The target was precorrin-2 dehydrogenase from Rothia.

Target sequence: MLPVNINLEGKDVLVVGGGVVATRRVRTLQEQGALVHVVAPDISEELHQLHAEQKIIWHHRFFEPKDAADKWLVVAHTDSPRVQQQIKDACETHRVWCLVGGQPENSSFWFMAHRVLEDITVAVSAKANPKKAKRLVGEIAGFLSHTS

Starting minibinder sequence: HLDGLSIGEKDSIALSLVAQAKESGNEELYAKVKEIFDDYVPFGEFMTASQAIKEQLEVIKEFQ

In silico complex, binder last:
């Protein structure tokens, strides 16, 4: 996997799913200045609040393959392997980067554990070990805070 | 068994297992069951709701 910084300001991104994980992802993307679309038949109360505040665009339906068109990223957090495969295939067709929740081996990207220290970003990838990555980010960030 | 449930229903089950562990009064059980849920939310790239529930149930079974 290639570590990169991505600028999402003003870019259309798609989150498929309306559960607690999808909700956390929407907040992260919205805070990065992305134009966040959510496709789900049902969404969390927190996502209802963001929709009411016009901070996200909610499509009150199931995913359709053409939803991947004209999106910079797709983040899929459904708990159906069949639907996750359908989303992955649509993203391959449209050449869109796709995170397949629960399936890191089938994802073309994922988010790294990170911390921002003024003008420094510390990010760690620990290859399918997110708890180790989170711990190491904390240790490195702590070191930098004491020595700078 | 879990295949017929929505993501919202699965999320509710995982939360109810945390509450059940807390009500048991066993602090080690509660800490382990809660940690699985607390990891599931930020680590959803690597863990599904169904996997979180299964891991919680295995921990609960070990304490019985």
């Amino acid at each position: 996997m290639l570590p990169v910084n991505i600028n999402l300001e003003g870019k259309d991104v798609l989150v498929v799913g309306g559960g607690v994980v999808a909700t956390r992802r929407v907040r992260t993307l919205q805070e990065q200045g992305a134009l966040v679309h959510v496709v789900a038949p049902d969404i969390s109360e927190e996502l209802h609040q963001l929709h009411a505040e016009q901070k996200i665009i909610w499509h009150h339906r199931f995913f359709e393959p053409k939803d991947a068109a004209d999106k910079w990223l797709v983040v899929a957090h459904t708990d159906s392997p069949r639907v996750q495969q359908q989303i992955k295939d649509a993203c391959e067709t449209h050449r869109v980067w796709c995170l397949v929740g629960g399936q890191p081996e089938n994802s073309s990207f994922w988010f790294m554990a990170h911390r921002v220290l003024e003008d420094i970003t510390v990010a760690v990838s620990a290859k399918a070990n997110p708890k180790k990555a989170k711990r190491l980010v904390g240790e490195i960030a702590g070191f930098l805070s004491h020595t700078s | 068994h879990l295949d017929g449930l929505s993501i919202g229903e699965k999320d509710s089950i995982a939360l109810s297992l945390v509450a059940q562990a807390k009500e048991s009064g066993n602090e080690e059980l509660y800490a382990k069951v809660k940690e699985i849920f607390d990891d599931y939310v930020p680590f959803g790239e690597f863990m599904t709701a169904s996997q979180a529930i299964k891991e919680q149930l295995e921990v609960i079974k070990e304490f019985q």

All structures and outcomes here were computed rather than measured, with the effect of each substitution inferred from a model of the complex.

The E45R mutant ranked worse than the starting design. In a binder loop, E45 had formed a salt bridge with the target's R25, rested against L99 and made backbone hydrogen bonds with G102 and Q103. The mutant could not be placed reliably on the target, plausibly because arginine removed the negative charge that complemented R25.

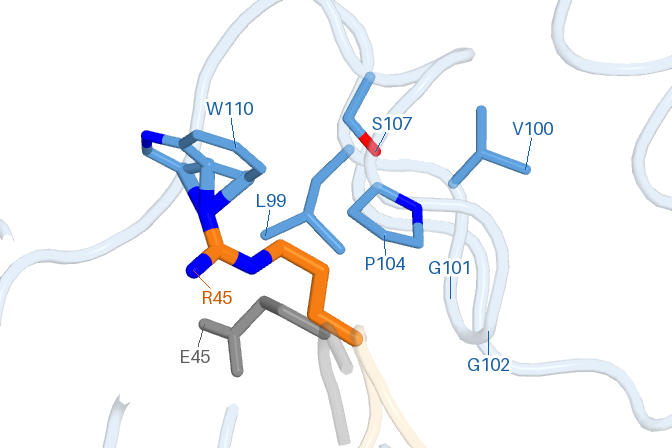
E45R is shown near target L99, G102 and W110, with the old side chain gray, the new one orange and target residues blue. The close-ups each come from a single predicted structure, whose polar contacts are dashed; the text counts only contacts that most of the models share.

G44I, one position earlier in the loop, was predicted to weaken binding. The binder's G44 had been hydrogen-bonded to target G102, main chain to main chain, and with isoleucine the docking became uncertain. Glycine permits close approaches and backbone angles that a branched residue resists, and either could have mattered.

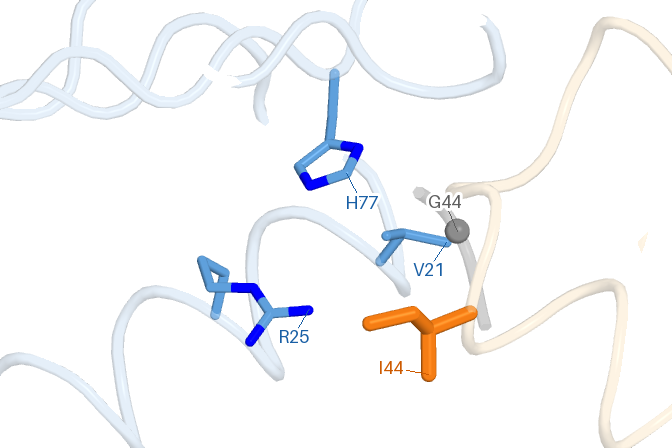
G44I is laid onto the earlier pose beside target V21, R25 and H77.

With G44H, predicted affinity decreased. Histidine is flat and polar, quite unlike isoleucine, yet it too left no dependable arrangement in which to look for the G102 hydrogen bond. The shared result pointed to a lack of room or backbone freedom.

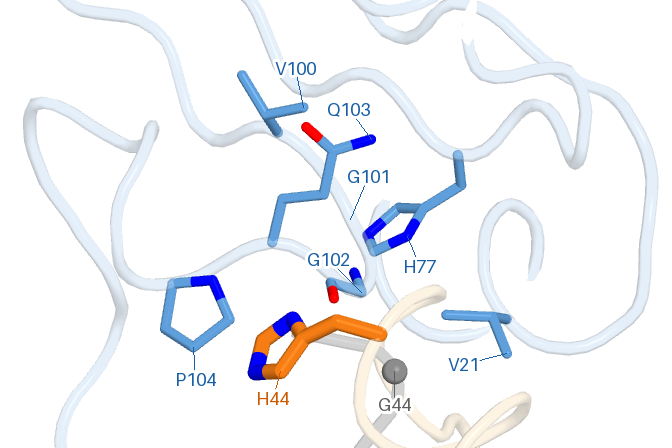
G44H is overlaid on the earlier pose near target V21, H77 and G102.

I7T, in the binder's first helix, ranked below the starting design. I7 had lain against the target's loop residues G19 and D79, whereas the mutant's position was unresolved. Threonine keeps the branching but is shorter and more polar, so it probably covered that surface less well.

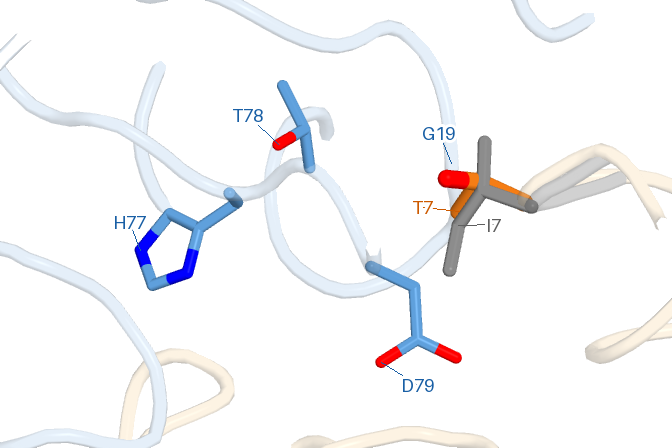
I7T is superimposed on the earlier pose beside target G19, H77, T78 and D79.

E45D was predicted to strengthen binding, and this mutant became the incumbent. Aspartate retained the salt bridge to target R25, the contact with L99 and the backbone bond to G102. It gave up the bond to Q103 and gained one to the backbone of F111. Shortening the side chain by a methylene apparently put the same charge in a more suitable place.

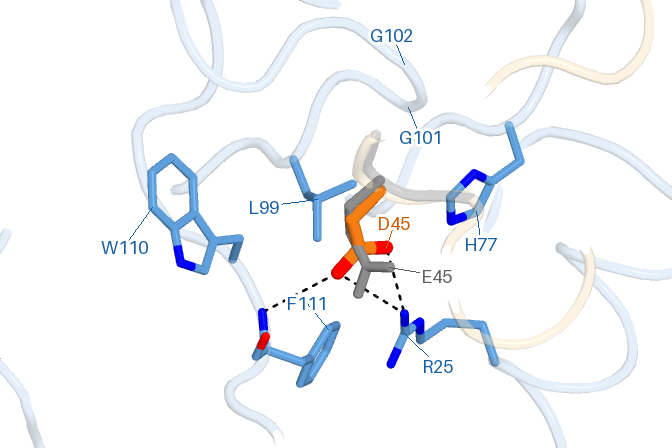
E45D is shown with target R25, L99, G102 and F111.

Predicted affinity fell sharply with D45Y. A large, neutral ring replaced the carboxylate that had paired with target R25, and no credible complex emerged. As with arginine, the likely problem was the missing negative charge, perhaps compounded by bulk.

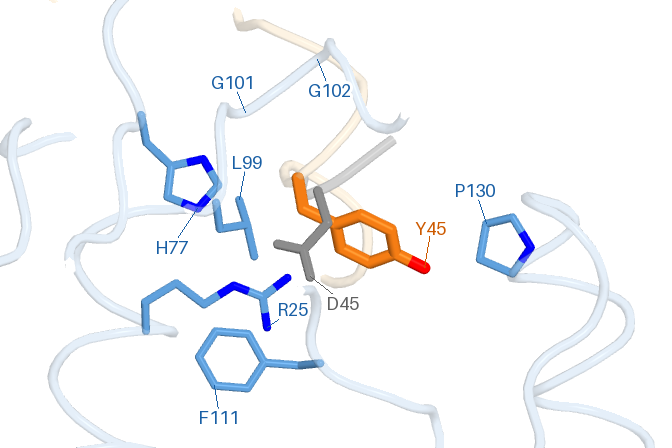
D45Y is shown among target R25, L99, G102 and F111.

The T48A mutant ranked far worse than the incumbent. The binder's T48, in the loop before the third helix, had only grazed target D79 and G102, yet alanine left the binding mode undefined. Such faint contacts did not explain the loss, although threonine may have helped to shape the loop.

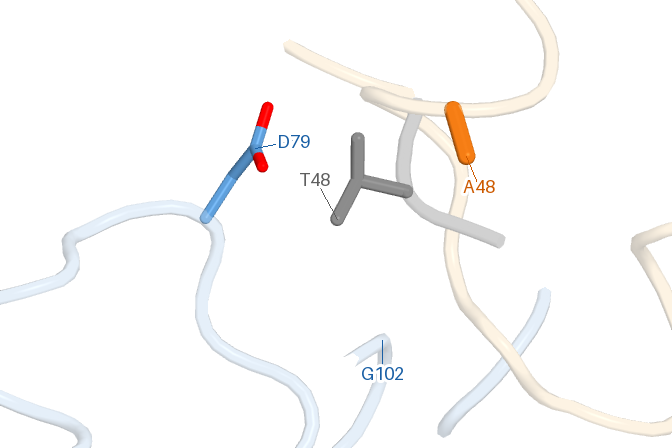
T48A is laid onto the earlier pose next to target D79 and G102.

A49N was predicted to weaken binding greatly. A49, in the binder's third helix, had made only glancing contact with target D79, and the mutant had no trustworthy placement. Asparagine is larger and less suited to a helix than alanine, but the contacts did not establish a cause.

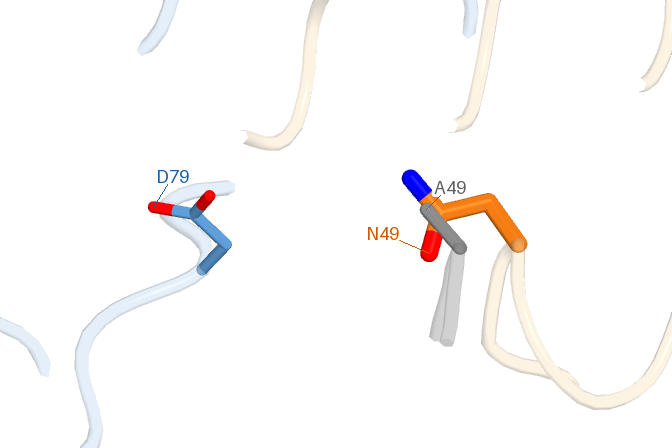
A49N is shown beside target D79.

I7H brought a large decrease in predicted affinity. Isoleucine's fit against target G19 and D79 gave way to an uncertain docking. Taken with threonine, the result suggested that a polar ring was no better able to stand in for an aliphatic side chain.

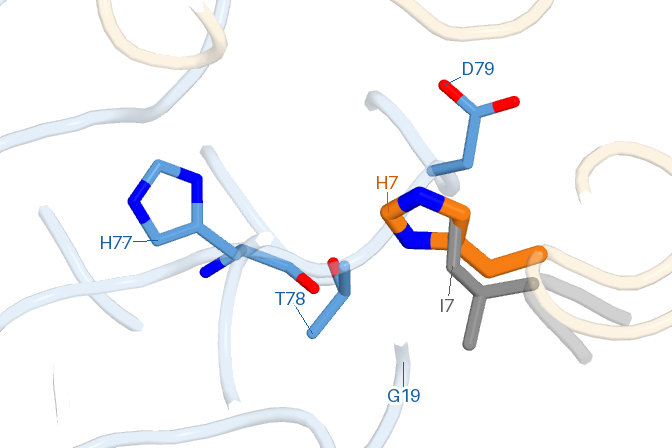
I7H is shown with target G19, H77, T78 and D79.

K10R ranked worse than the incumbent. In the binder's first helix, K10 had leaned on target D79 and formed a salt bridge with it. Arginine preserved the charge, but the model could not settle on a complex, so lysine's reach or smaller tip may have mattered too.

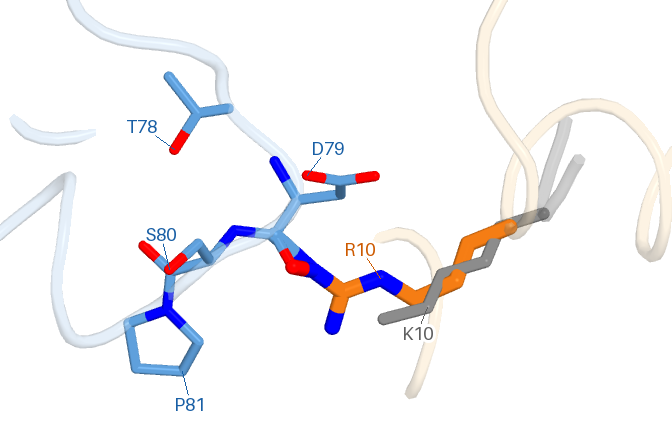
K10R is shown near target T78, D79, S80 and P81.

For I7R, predicted binding was much weaker. Arginine might in principle have paired with target D79, but no reliable structure supported that. It seemed that the patch at G19 and D79 preferred isoleucine's compact hydrocarbon, even with an acid at hand.

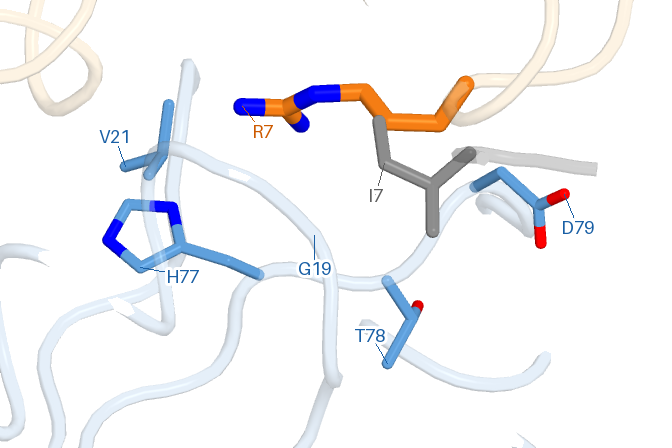
I7R is shown among target G19, V21, H77 and D79.

G8L increased predicted affinity and joined E45D in the new incumbent. The binder's G8, in the first helix, had no consistent contact with the target, whereas leucine reached the target's D42 and I43. The gain probably came from burying previously unused surface, and leucine also favors a helix more than glycine does.

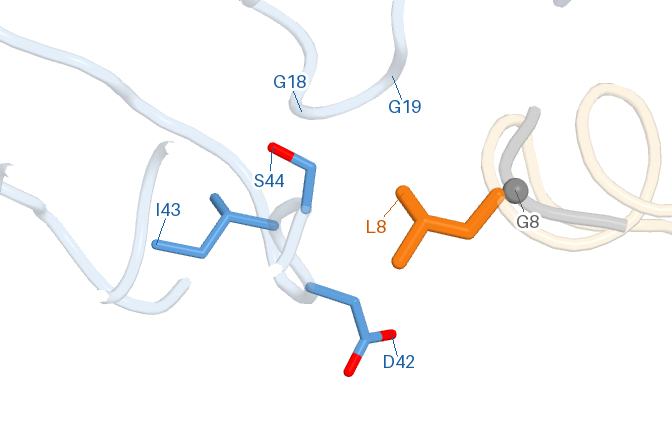
G8L is shown with target G18, G19, D42, I43 and S44.

The G44L mutant ranked far below the incumbent. Where the binder's glycine had bonded to the backbone of target G102, leucine left the docking in doubt. Unlike isoleucine it is unbranched at the beta carbon, so the difficulty seemed to lie in having a sizable side chain there at all.

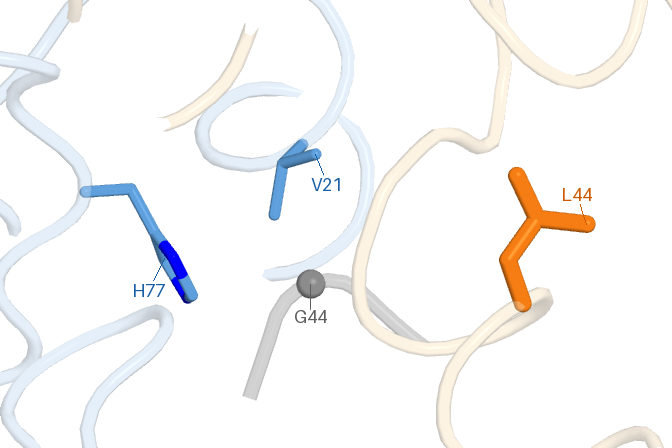
G44L is overlaid on the earlier pose beside target V21 and H77.

P42E ranked better and was carried forward with E45D and G8L. At the end of the binder's second helix, proline had simply rested on target R24. Glutamate hydrogen-bonded to R24 through its backbone, and it lay against target K134 and formed a salt bridge with it. An acid presumably suited this basic stretch of the target better than a neutral ring.

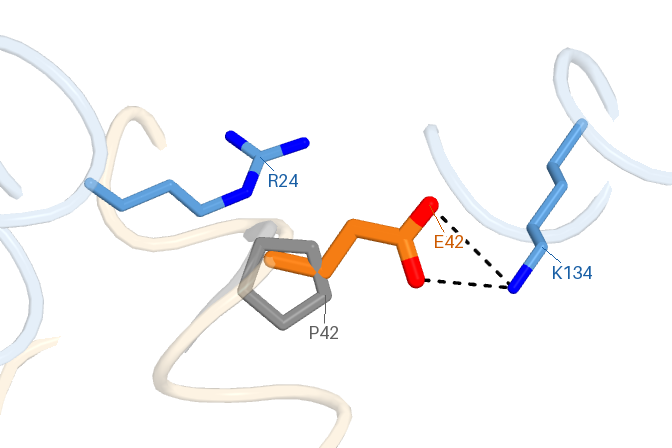
P42E is shown with target R24 and K134.

D45Y, now made in this newer incumbent, was predicted to weaken binding severely. This time the contacts could be read: tyrosine touched target L99 and W110 and kept the backbone bond to G102, but the R25 salt bridge and the F111 hydrogen bond were gone. The binder's L8 also lost a contact it had by then made with target G18. Aromatic packing apparently could not repay the loss of the carboxylate.

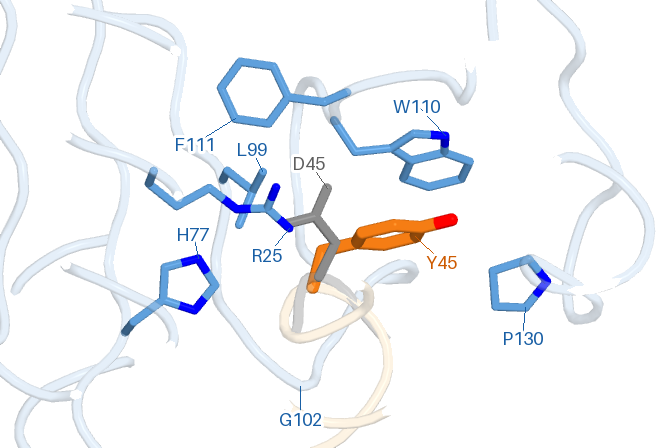
D45Y is shown near target R25, L99, W110 and F111.

Predicted affinity decreased when I7T was made in the same incumbent. Threonine merely brushed target G19, H77, T78 and D79, where isoleucine had sat firmly on G19 and D79. The binder's L8 picked up a contact with target S44, but that did not compensate. The looser fit supported the idea that position 7 needed isoleucine's size and shape.

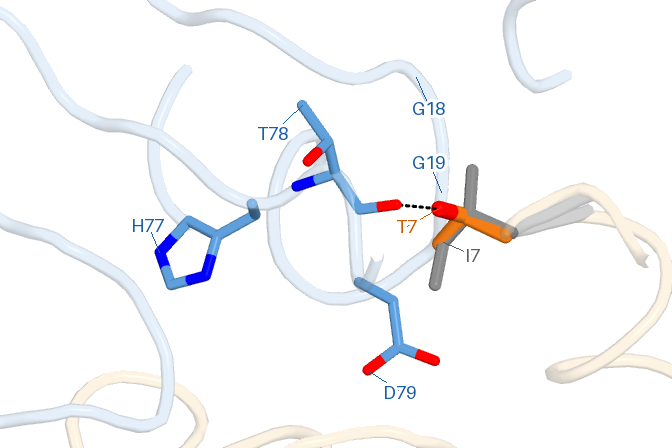
I7T is shown with target G18, G19, H77, T78 and D79.

D39P ranked far worse. In the binder's second helix, D39 had both touched target K131 and formed a salt bridge with it, and proline kept only the touch. The binder's E35 also lost its salt bridge to K131, and L8 its contact with target G18. Proline lacks a backbone amide hydrogen, so a distorted helix may have added to the cost of removing the charge.

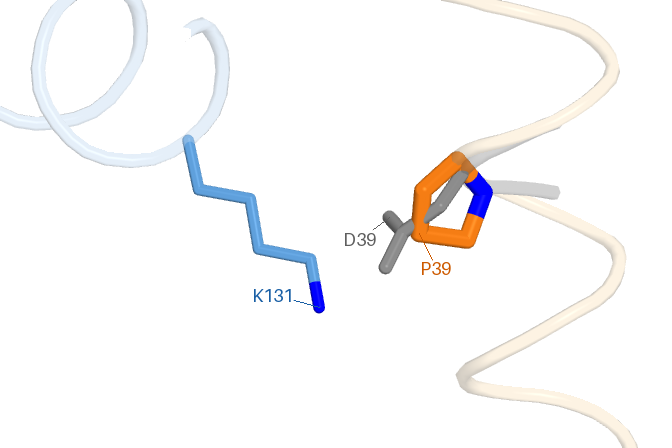
D39P is shown beside target K131.

F46W was predicted to reduce affinity greatly. In the incumbent, the binder's loop residue F46 nestled among target P104, W110, A128 and P130, while the mutant yielded no convincing complex. That largely nonpolar pocket probably fitted a phenyl ring too closely to accept an indole.

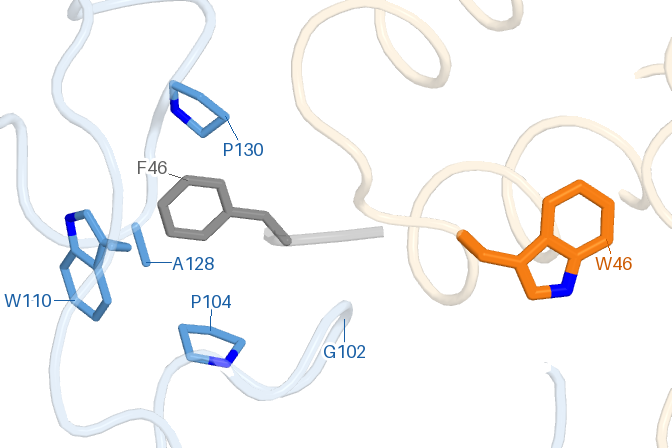
F46W is laid onto the earlier pose among target P104, W110, A128 and P130.

The best design overall was G8L+P42E+E45D, which ranked far better than the start and had a confidently predicted interface.

Final minibinder sequence: HLDGLSILEKDSIALSLVAQAKESGNEELYAKVKEIFDDYVEFGDFMTASQAIKEQLEVIKEFQ

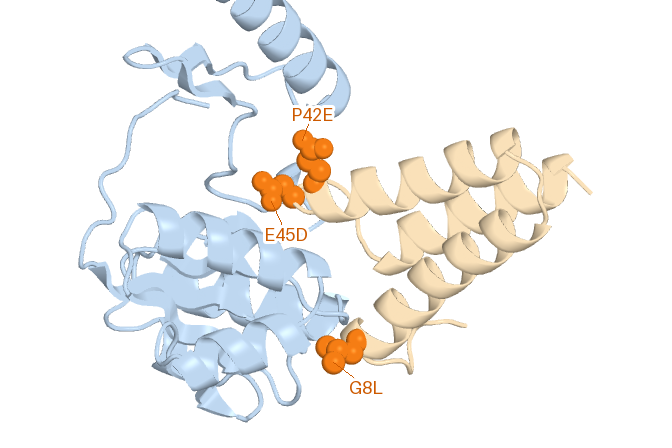
The final complex is shown with the target pale blue, the binder pale orange and the side chains changed from the start as orange spheres.

The predictions favored a binder whose loop lay close against target G102. That meant glycine at binder position 44, a short acid at 45 to meet target R25 and the backbone of F111, and phenylalanine at 46 for the pocket around target P104, W110 and P130. The binder's F43 also lay on target P130, K131 and K134, though it was never varied.

On the second helix, the predictions favored acids facing the target's lysines, with E35 and D39 at K131 and E42 at K134. The binder's Y40 and V41, also untested, covered target V20. On the first helix, the preference was for aliphatic side chains, I7 against target G19 and D79 and L8 against target G18, D42 and I43. Lysine was preferred to arginine at 10, where in the final model it hydrogen-bonded to the backbone of target D79, while the neighboring D11 bonded to the backbone of target V20.

The changes to avoid, by these predictions, were bulk at binder position 44, a basic or aromatic residue at 45, a larger ring at 46, polar or charged replacements at 7 and proline at 39. T48 and A49 were also best retained, since a substitution at either was computed to be costly despite how little they touched the target.